# Fitting a nanobody to an FBP domain-containing protein

How does a binder grip a surface of exposed backbone, charged side chains and scattered hydrophobic groups? Each polar group it buries loses water and needs a replacement partner. Our target, an FBP domain-containing protein from an Actinomycetales bacterium, poses this problem where helices meet loops.

Target sequence: MRELTAEEISSCFVNCSAKDLEKLELPQDLADRPWPTLDFLGWIDPSTPLRGYLVVDLPEGLTGVRLRFPGNPPSTRRPSMCSFCHTVHAVGGVALVSAPRRAGESAGSFGTYACADLACSLHVRDLTGPFHGVPARETIGYDHSVERLRTNVAAFVHRVMRG

Starting nanobody: QVQLVESVGGLVQPGDSLRLSCAASGPTDEIVSMAWFRQVPGKEREFVSHIYVNGVTKYADSVEGRFTISRDSAKRTVYLQMNTLAPEDTAAYYCAAVLYGSGGRLRPSLVDSWGQGTLVTVSS

Predicted starting complex, target first:
Amino acid sequence: MRELTAEEISSCFVNCSAKDLEKLELPQDLADRPWPTLDFLGWIDPSTPLRGYLVVDLPEGLTGVRLRFPGNPPSTRRPSMCSFCHTVHAVGGVALVSAPRRAGESAGSFGTYACADLACSLHVRDLTGPFHGVPARETIGYDHSVERLRTNVAAFVHRVMRG
Amino acid sequence: QVQLVESVGGLVQPGDSLRLSCAASGPTDEIVSMAWFRQVPGKEREFVSHIYVNGVTKYADSVEGRFTISRDSAKRTVYLQMNTLAPEDTAAYYCAAVLYGSGGRLRPSLVDSWGQGTLVTVSS
Repeated sequence: MRELTAEEISSCFVNCSAKDLEKLELPQDLADRPWPTLDFLGWIDPSTPLRGYLVVDLPEGLTGVRLRFPGNPPSTRRPSMCSFCHTVHAVGGVALVSAPRRAGESAGSFGTYACADLACSLHVRDLTGPFHGVPARETIGYDHSVERLRTNVAAFVHRVMRG
Repeated sequence: QVQLVESVGGLVQPGDSLRLSCAASGPTDEIVSMAWFRQVPGKEREFVSHIYVNGVTKYADSVEGRFTISRDSAKRTVYLQMNTLAPEDTAAYYCAAVLYGSGGRLRPSLVDSWGQGTLVTVSS
């Protein structure tokens, strides 16, 4: 994806209230991110491990979602798979994240299993080193795995927007 | 909750300018962005412009360079300066308040509060 400005990031979230936007902290390494390699920008809030963010450049425009991370360590001790990139991680490498749906007291949240570091673009390309998750055993090339990642992230974001 | 009151519109000649205002009241600290839409009878509401709480502005292609959105954050008032008006700008103009961000494109379904609308007529 192209490099994003702080202003673009701060004005693209679809599930952030005014209070949520006041708490928004950008990645401290924003300029150092490998932008050409990213299919989406993902980060954990520098102030709390309970909050994360995902920004994707969709055909309809730049779109961000706020994520809630679990407060407690995962209860399962077996490997888990990311729903976005299909990378299989050891314990703690996949989190059940949830995105609050837009608006209303009756609005719920939409949950999915995702890489706890939100580094799916690097994992699917074998760029995170041997101590991270193992890519799926599929023999498809990187292009198919990247397309699947992009499709799954877009589908997740569209589910949050539909409320 | 949030209530919006637009200024009176008007009848103007082609090439004229007009400034609309919209005052927000109620829990205005919850507003993420304020916007202008317009509607010609028989058509869908069309996005015109919006301004985010951080000052970022966006415009529809049809008005960019001619219209300017601004705000007075102290009074929670948004303005639309419309320059070089043409007959195709004739519409009911609606102020809108959005309590959640909209991403790249604001659609009418994402608006949380609407004004009553004000008519702008540009004679042909």

Every structure here is computed, and every effect rests on a model's assessment of the interface, not on measurement. Numbering is sequential along each chain, not by an antibody scheme. Each round swaps binder residues in the incumbent, the best design so far.

## Round 1: p.Val32Ile + p.Tyr100Ser

Binder Val32, in CDR1, rests against target Ser17, Ala18 and Leu21. Binder Tyr100, in CDR3, contacts target Cys16, Ser17 and Arg102. Per the model, binding drops sharply. No reliable complex forms, perhaps because serine cannot replace the ring's broad surface.

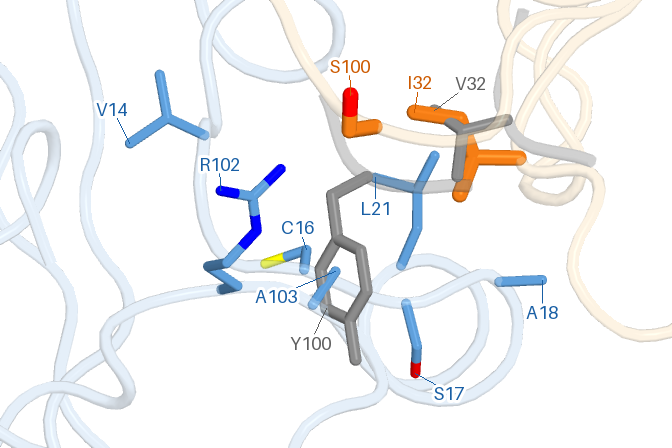
Swaps p.Val32Ile + p.Tyr100Ser near target Ser17, Leu21 and Arg102, with old side chains gray, new ones orange and target residues blue. Here and below, any dashes link polar atoms that lie close in one sampled model; the discussion ignores those that don't recur across predictions.

## Round 2: p.Gly101Leu + p.Ser102Gly

Binder Gly101 hydrogen-bonds through its backbone to target Cys16 and Arg102, while binder Ser102 grazes target Phe13, Val14 and Arg102. Computed binding comes out much weaker, with no convincing placement. Leucine may obstruct the close backbone approach.

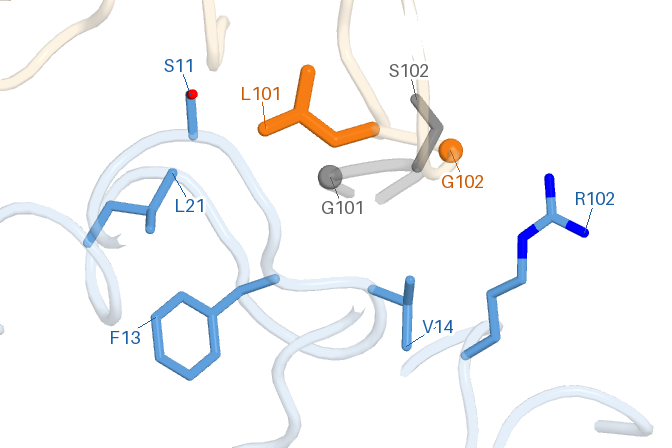
Swaps p.Gly101Leu + p.Ser102Gly near target Phe13, Val14 and Arg102.

## Round 3: p.Val32Ile + p.Gly101Tyr

These swaps replace the binder's valine against target Leu21 and its glycine bonded to target Cys16. Predicted affinity falls steeply, and the docking is uncertain. Both add bulk, so either could crowd the interface.

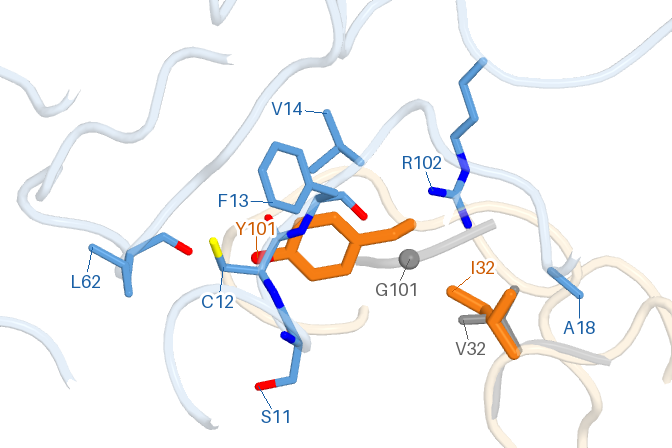
Swaps p.Val32Ile + p.Gly101Tyr, overlaid on the incumbent's pose, near target Phe13, Val14 and Ala18.

## Round 4: p.Val32Tyr + p.Leu110Gln

Binder Val32 covers target Ala18 and Leu21. Binder Leu110, in CDR3, lies against target Arg102 and bonds to it through its backbone. Modelled binding moves far downward, leaving no dependable structure. Tyrosine may fit valine's niche poorly, though glutamine could contribute.

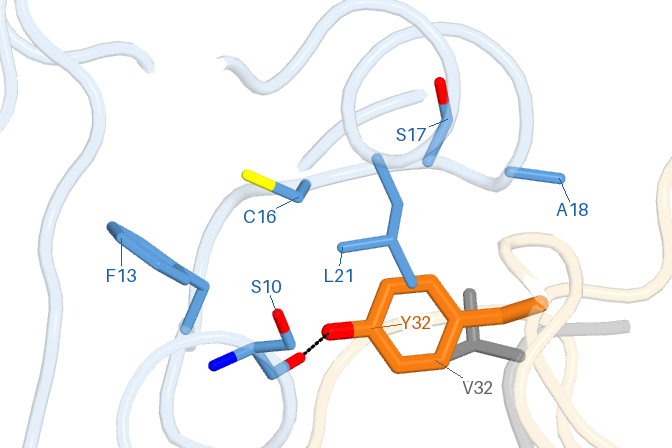
Swap p.Val32Tyr near target Ser17, Ala18 and Leu21.

## Round 5: p.Tyr100Phe + p.Gly101Ala

Binder Tyr100 and Gly101 both engage target Cys16 and Arg102. Binding is predicted to be much weaker, and the model cannot settle the complex. Just one hydroxyl leaves and one methyl arrives, suggesting that this stretch has little tolerance.

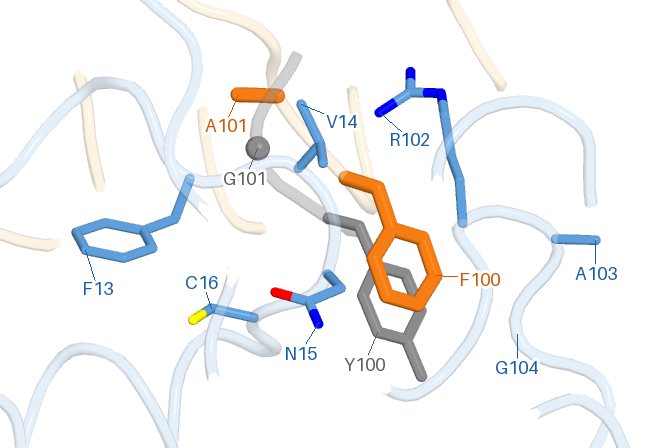
Swaps p.Tyr100Phe + p.Gly101Ala near target Asn15, Cys16 and Arg102.

## Round 6: p.Val32Ala + p.Val56Asn

Binder Val32 touches target Ser17, Ala18 and Leu21, and binder Val56, in CDR2, touches target Glu7 and Ser11. Predicted affinity goes down heavily, without a trustworthy pose. Both swaps remove nonpolar surface, a plausible cause.

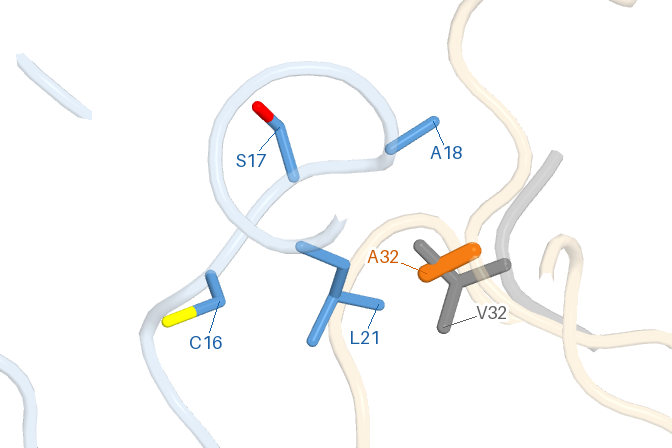
Swap p.Val32Ala near target Ser17, Ala18 and Leu21.

## Round 7: p.Tyr52Phe + p.Val53Arg

In CDR2, binder Tyr52 leans on target Ser11 and hydrogen-bonds to its backbone, while binder Val53 has no steady partner. Per the model, binding moves upward, and this variant becomes the incumbent.

Binder Phe52 keeps the packing without the bond, and binder Arg53 brushes target Ala18. Binder Arg105 gains a backbone bond with target Glu60, while binder Val56 leaves target Ser11. The hydroxyl appears dispensable, but neither swap can take sole credit.

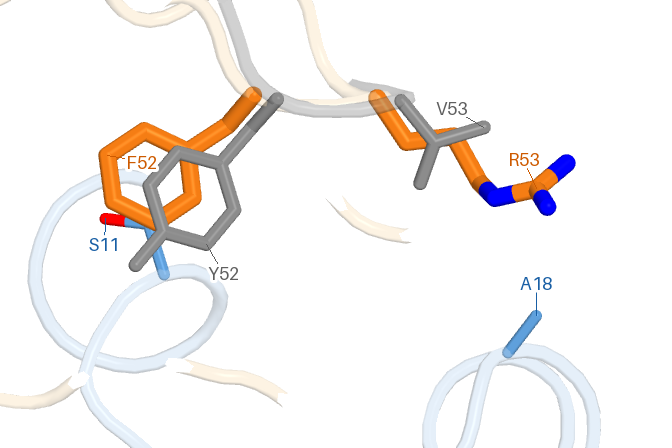
Swaps p.Tyr52Phe + p.Val53Arg near target Ser11 and Ala18.

## Round 8: p.Val32Ala + p.Phe52Leu

Binder Val32 meets target Ala18 and Leu21, and binder Phe52 meets target Ser11. Computed binding comes out far below the incumbent's, with no credible docking. Shrinking both side chains may leave gaps against the target's helices.

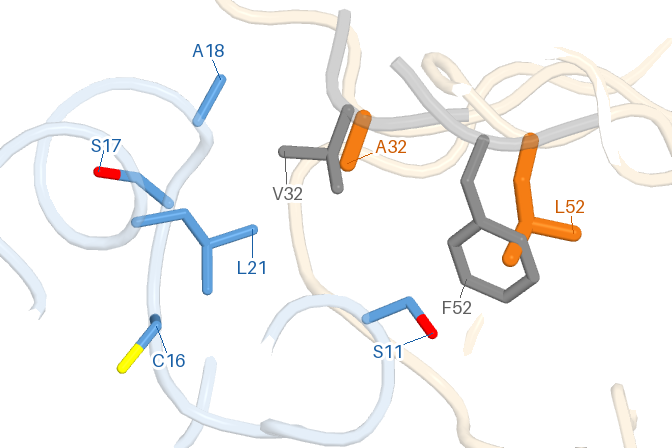
Swaps p.Val32Ala + p.Phe52Leu near target Ser11, Ala18 and Leu21.

## Round 9: p.Val32Asp + p.Arg107Lys

Binder Val32 sits against target Ala18 and Leu21, while binder Arg107, in CDR3, only skims target Glu60. Predicted affinity plunges, and the placement is unresolved. Burying a carboxylate beside nonpolar groups is probably costly, although lysine may share the blame.

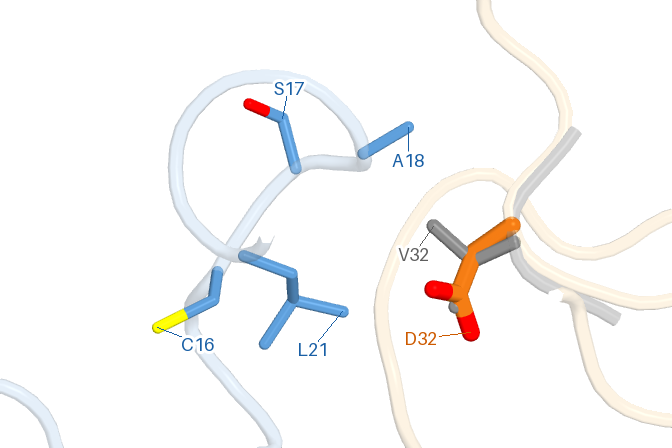
Swap p.Val32Asp near target Ser17, Ala18 and Leu21.

## Round 10: p.Ser109Glu + p.Leu110Asp

Binder Ser109 has no lasting contact, and binder Leu110 holds target Arg102 by packing and a backbone bond. Modelled binding moves neither clearly up nor down, so the incumbent stays.

Binder Glu109 finds no partner. Binder Asp110 keeps leucine's contacts and adds a salt bridge to target Arg102, while binder Arg53 and Val56 settle against target Ala18 and Ser11, respectively. The bridge may merely repay the cost of shedding water.

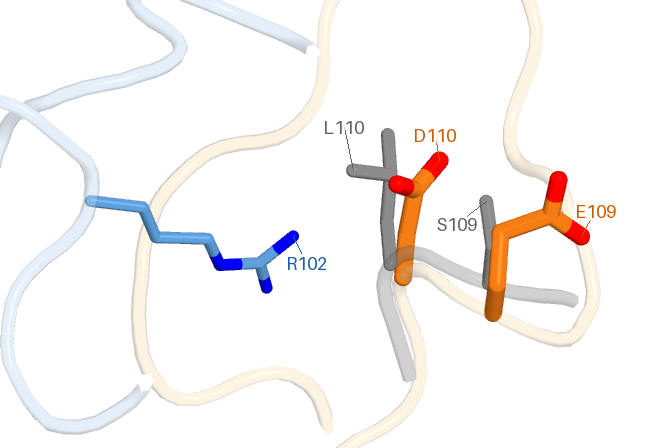
Swaps p.Ser109Glu + p.Leu110Asp near target Arg102.

## Round 11: p.Val98Thr + p.Gly104Pro

In CDR3, binder Val98 grazes target Arg102, and binder Gly104 shares a backbone hydrogen bond with target Leu62. Computed binding comes out stronger, and both swaps carry forward.

Binder Thr98 remains peripheral. Binder Pro104 trades the bond for packing on target Glu60 and Gly61, and binder Arg105 loses its bond to target Glu60. Proline's added surface or stiffness may help, though threonine's share is unknown.

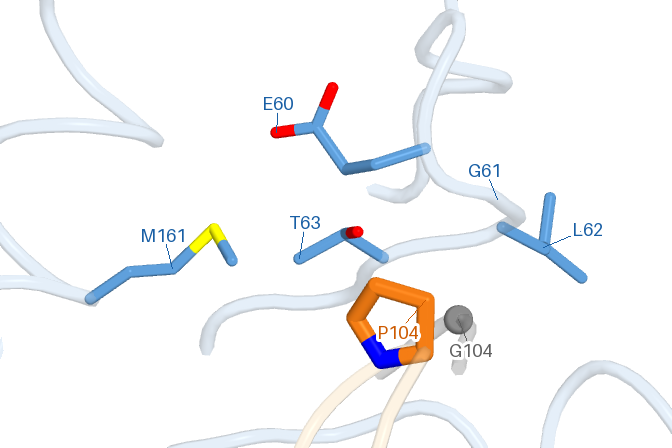
Swap p.Gly104Pro near target Glu60, Gly61 and Leu62.

## Round 12: p.Tyr100Ile + p.Asp112Ser

Binder Tyr100 spans target Cys16, Ser17, Arg102 and Gly104, while binder Asp112, in CDR3, lightly touches target Arg102. Predicted affinity declines sharply, with no secure pose. Isoleucine lacks tyrosine's flat ring and hydroxyl, and losing a negative charge near arginine may also hurt.

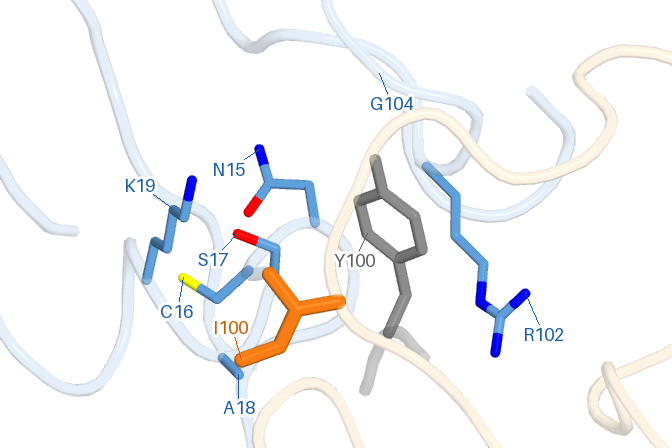
Swap p.Tyr100Ile, overlaid on the incumbent's pose, near target Cys16, Ser17 and Arg102.

## Round 13: p.Asp29Glu + p.Pro104Leu

Binder Asp29, in CDR1, brushes target Ala18, and binder Pro104 rests on target Glu60 and Gly61. Per the model, binding rises, giving a new incumbent.

Binder Glu29 still only skims target Ala18. Binder Leu104 lies against target Glu8, with a backbone bond to target Ser11, and binder Tyr100 gains a bond to the backbone of target Arg102. Removing proline's constraint may let CDR3 reseat against the helix, although the swaps are not tested separately.

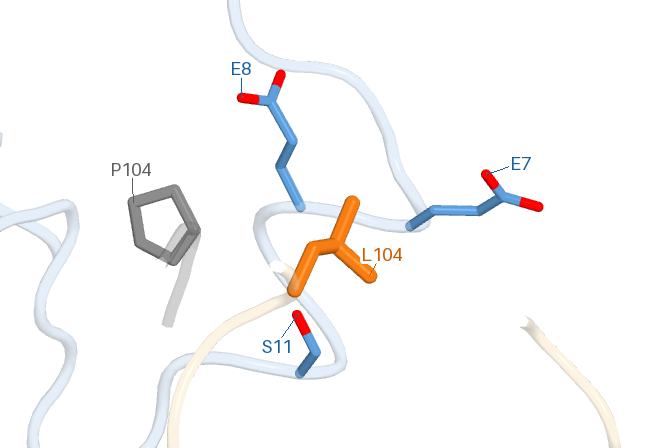
Swap p.Pro104Leu, with the old binder overlaid on the new pose, near target Glu7, Glu8 and Ser11.

## Round 14: p.Gly103Ser + p.Leu110Asp

Binder Gly103 bonds backbone to backbone with target Ser11, and binder Leu110 engages target Arg102. Predicted binding comes out much weaker, and the complex is uncertain. Aspartate was tolerated in round 10, albeit in another background, so suspicion falls on losing glycine's compactness and flexibility.

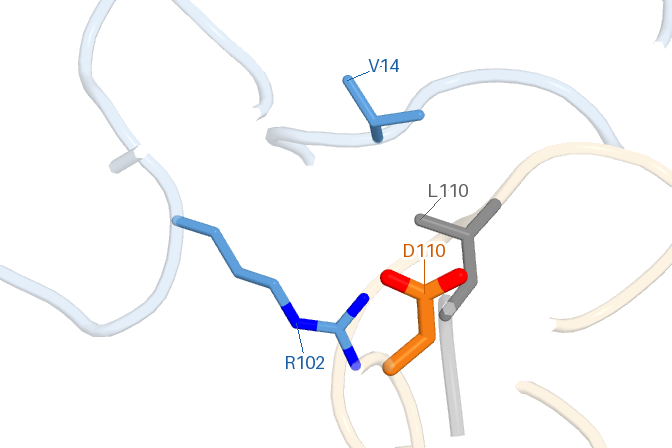
Swap p.Leu110Asp near target Val14 and Arg102.

## Round 15: p.Val56Asn + p.Gly103Asn

Binder Val56 contacts target Glu7, and binder Gly103 pairs with the backbone of target Ser11. Predicted affinity goes far down, with no reliable arrangement. A side chain at binder position 103 may disrupt the turn, but p.Val56Asn also accompanied the loss in round 6.

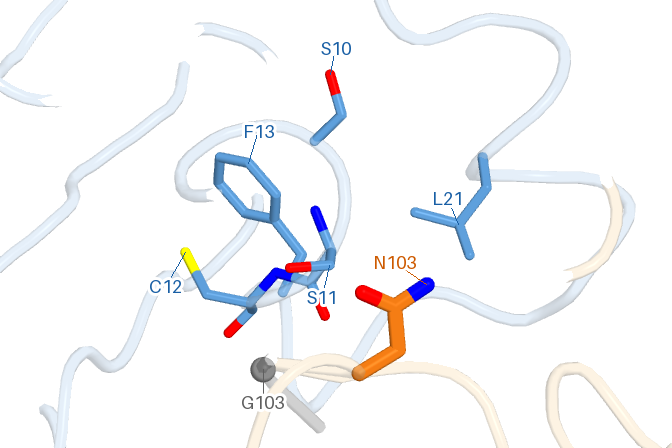
Swap p.Gly103Asn, overlaid on the incumbent's pose, near target Ser11, Cys12 and Phe13.

## Round 16: p.Ser102Met + p.Arg107Trp

Binder Ser102 shares a backbone bond with target Ser11. Binder Arg107 now lies along target Glu60 and Gly61, hydrogen-bonding to target Thr63 and the backbone of target Leu62. Modelled binding moves steeply downward.

Binder Met102 just reaches target Val14, and binder Trp107 shifts to target Met161. Binder Val32 and Phe52 gain packing, but binder Tyr100 and Gly103 lose bonds and binder Leu104 leaves target Glu8. The new packing apparently cannot replace the polar network.

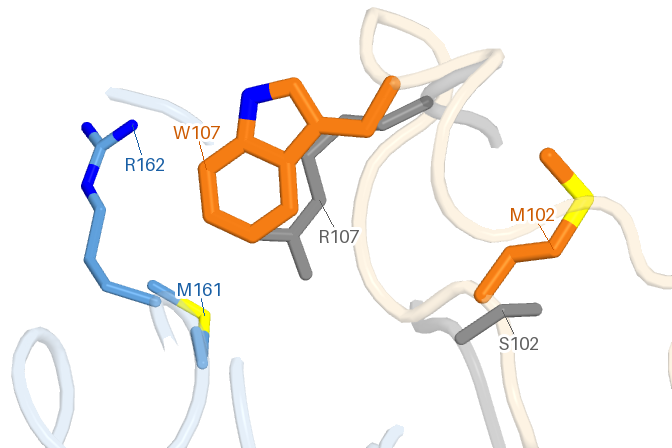
Swaps p.Ser102Met + p.Arg107Trp, with the old binder overlaid on the new pose, near target Met161 and Arg162.

## Round 17: p.Gly101Ser + p.Arg107Lys

Binder Gly101 bonds through its backbone to target Phe13, Cys16 and Arg102, while binder Arg107 holds target Glu60 through Thr63. Computed binding comes out far weaker.

Binder Ser101 adds side-chain bonds to the backbone of target Phe13, Asn15 and Cys16, and binder Arg53 bridges to target Glu22. However, binder Lys107 has no steady contact, binder Ser102 and Gly103 release target Ser11, and binder Leu104 leaves target Glu8. Serine may displace the loop, and lysine lacks arginine's planar array of hydrogen-bond donors.

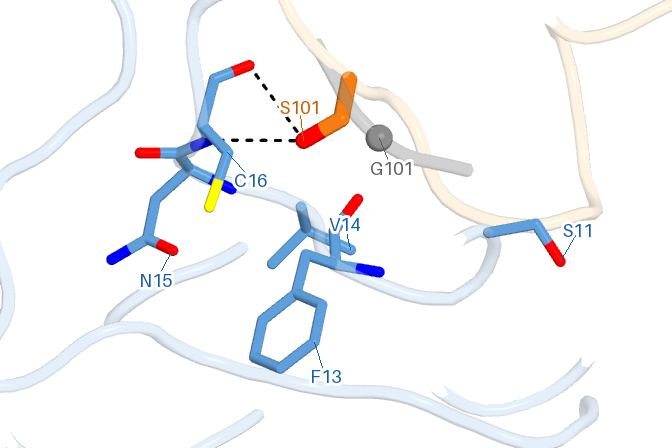
Swap p.Gly101Ser near target Phe13, Asn15 and Cys16.

## What this target wants

The best design is the round 13 variant, carrying p.Asp29Glu + p.Tyr52Phe + p.Val53Arg + p.Val98Thr + p.Gly104Leu relative to the start. Its interface is confidently modelled, and its predicted binding is far stronger.

Final nanobody: QVQLVESVGGLVQPGDSLRLSCAASGPTEEIVSMAWFRQVPGKEREFVSHIFRNGVTKYADSVEGRFTISRDSAKRTVYLQMNTLAPEDTAAYYCAATLYGSGLRLRPSLVDSWGQGTLVTVSS

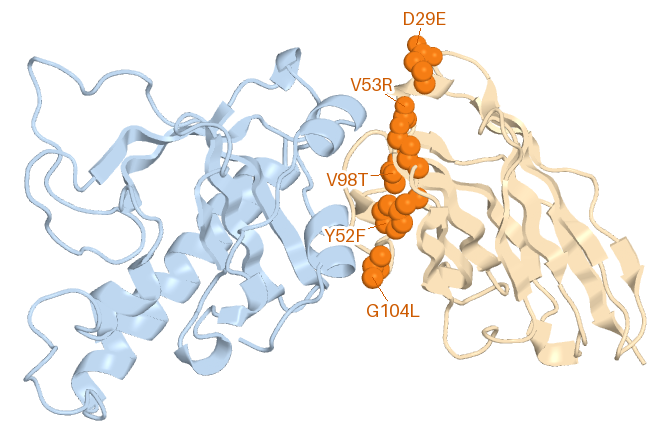
The whole final complex, with the target pale blue, the binder pale orange and side chains that differ from the start as orange spheres.

The predictions favor a CDR3 that brings its backbone close to target Ser11, Phe13 and Cys16, with binder Gly101, Ser102 and Gly103 kept small. Beside them, binder Tyr100 supplies a broad ring and hydrogen bonding, and binder Leu104 packs on target Glu8. Binder Arg107 provides donors for target Leu62 and Thr63, while binder Leu110 and Asp112 meet target Arg102 with packing and a salt bridge.

Against the helices, the predictions favor binder Val32 on target Ala18 and Leu21, an aromatic binder Phe52 on target Ser11, and binder Val56 on target Glu7, with binder Arg53 beside target Ala18.

Since every swap came paired, these preferences remain inferences. The predictions discourage replacing binder Val32, Tyr100 or Arg107, enlarging the glycines at binder positions 101 and 103, and adding polar contacts at the expense of the loop's backbone fit.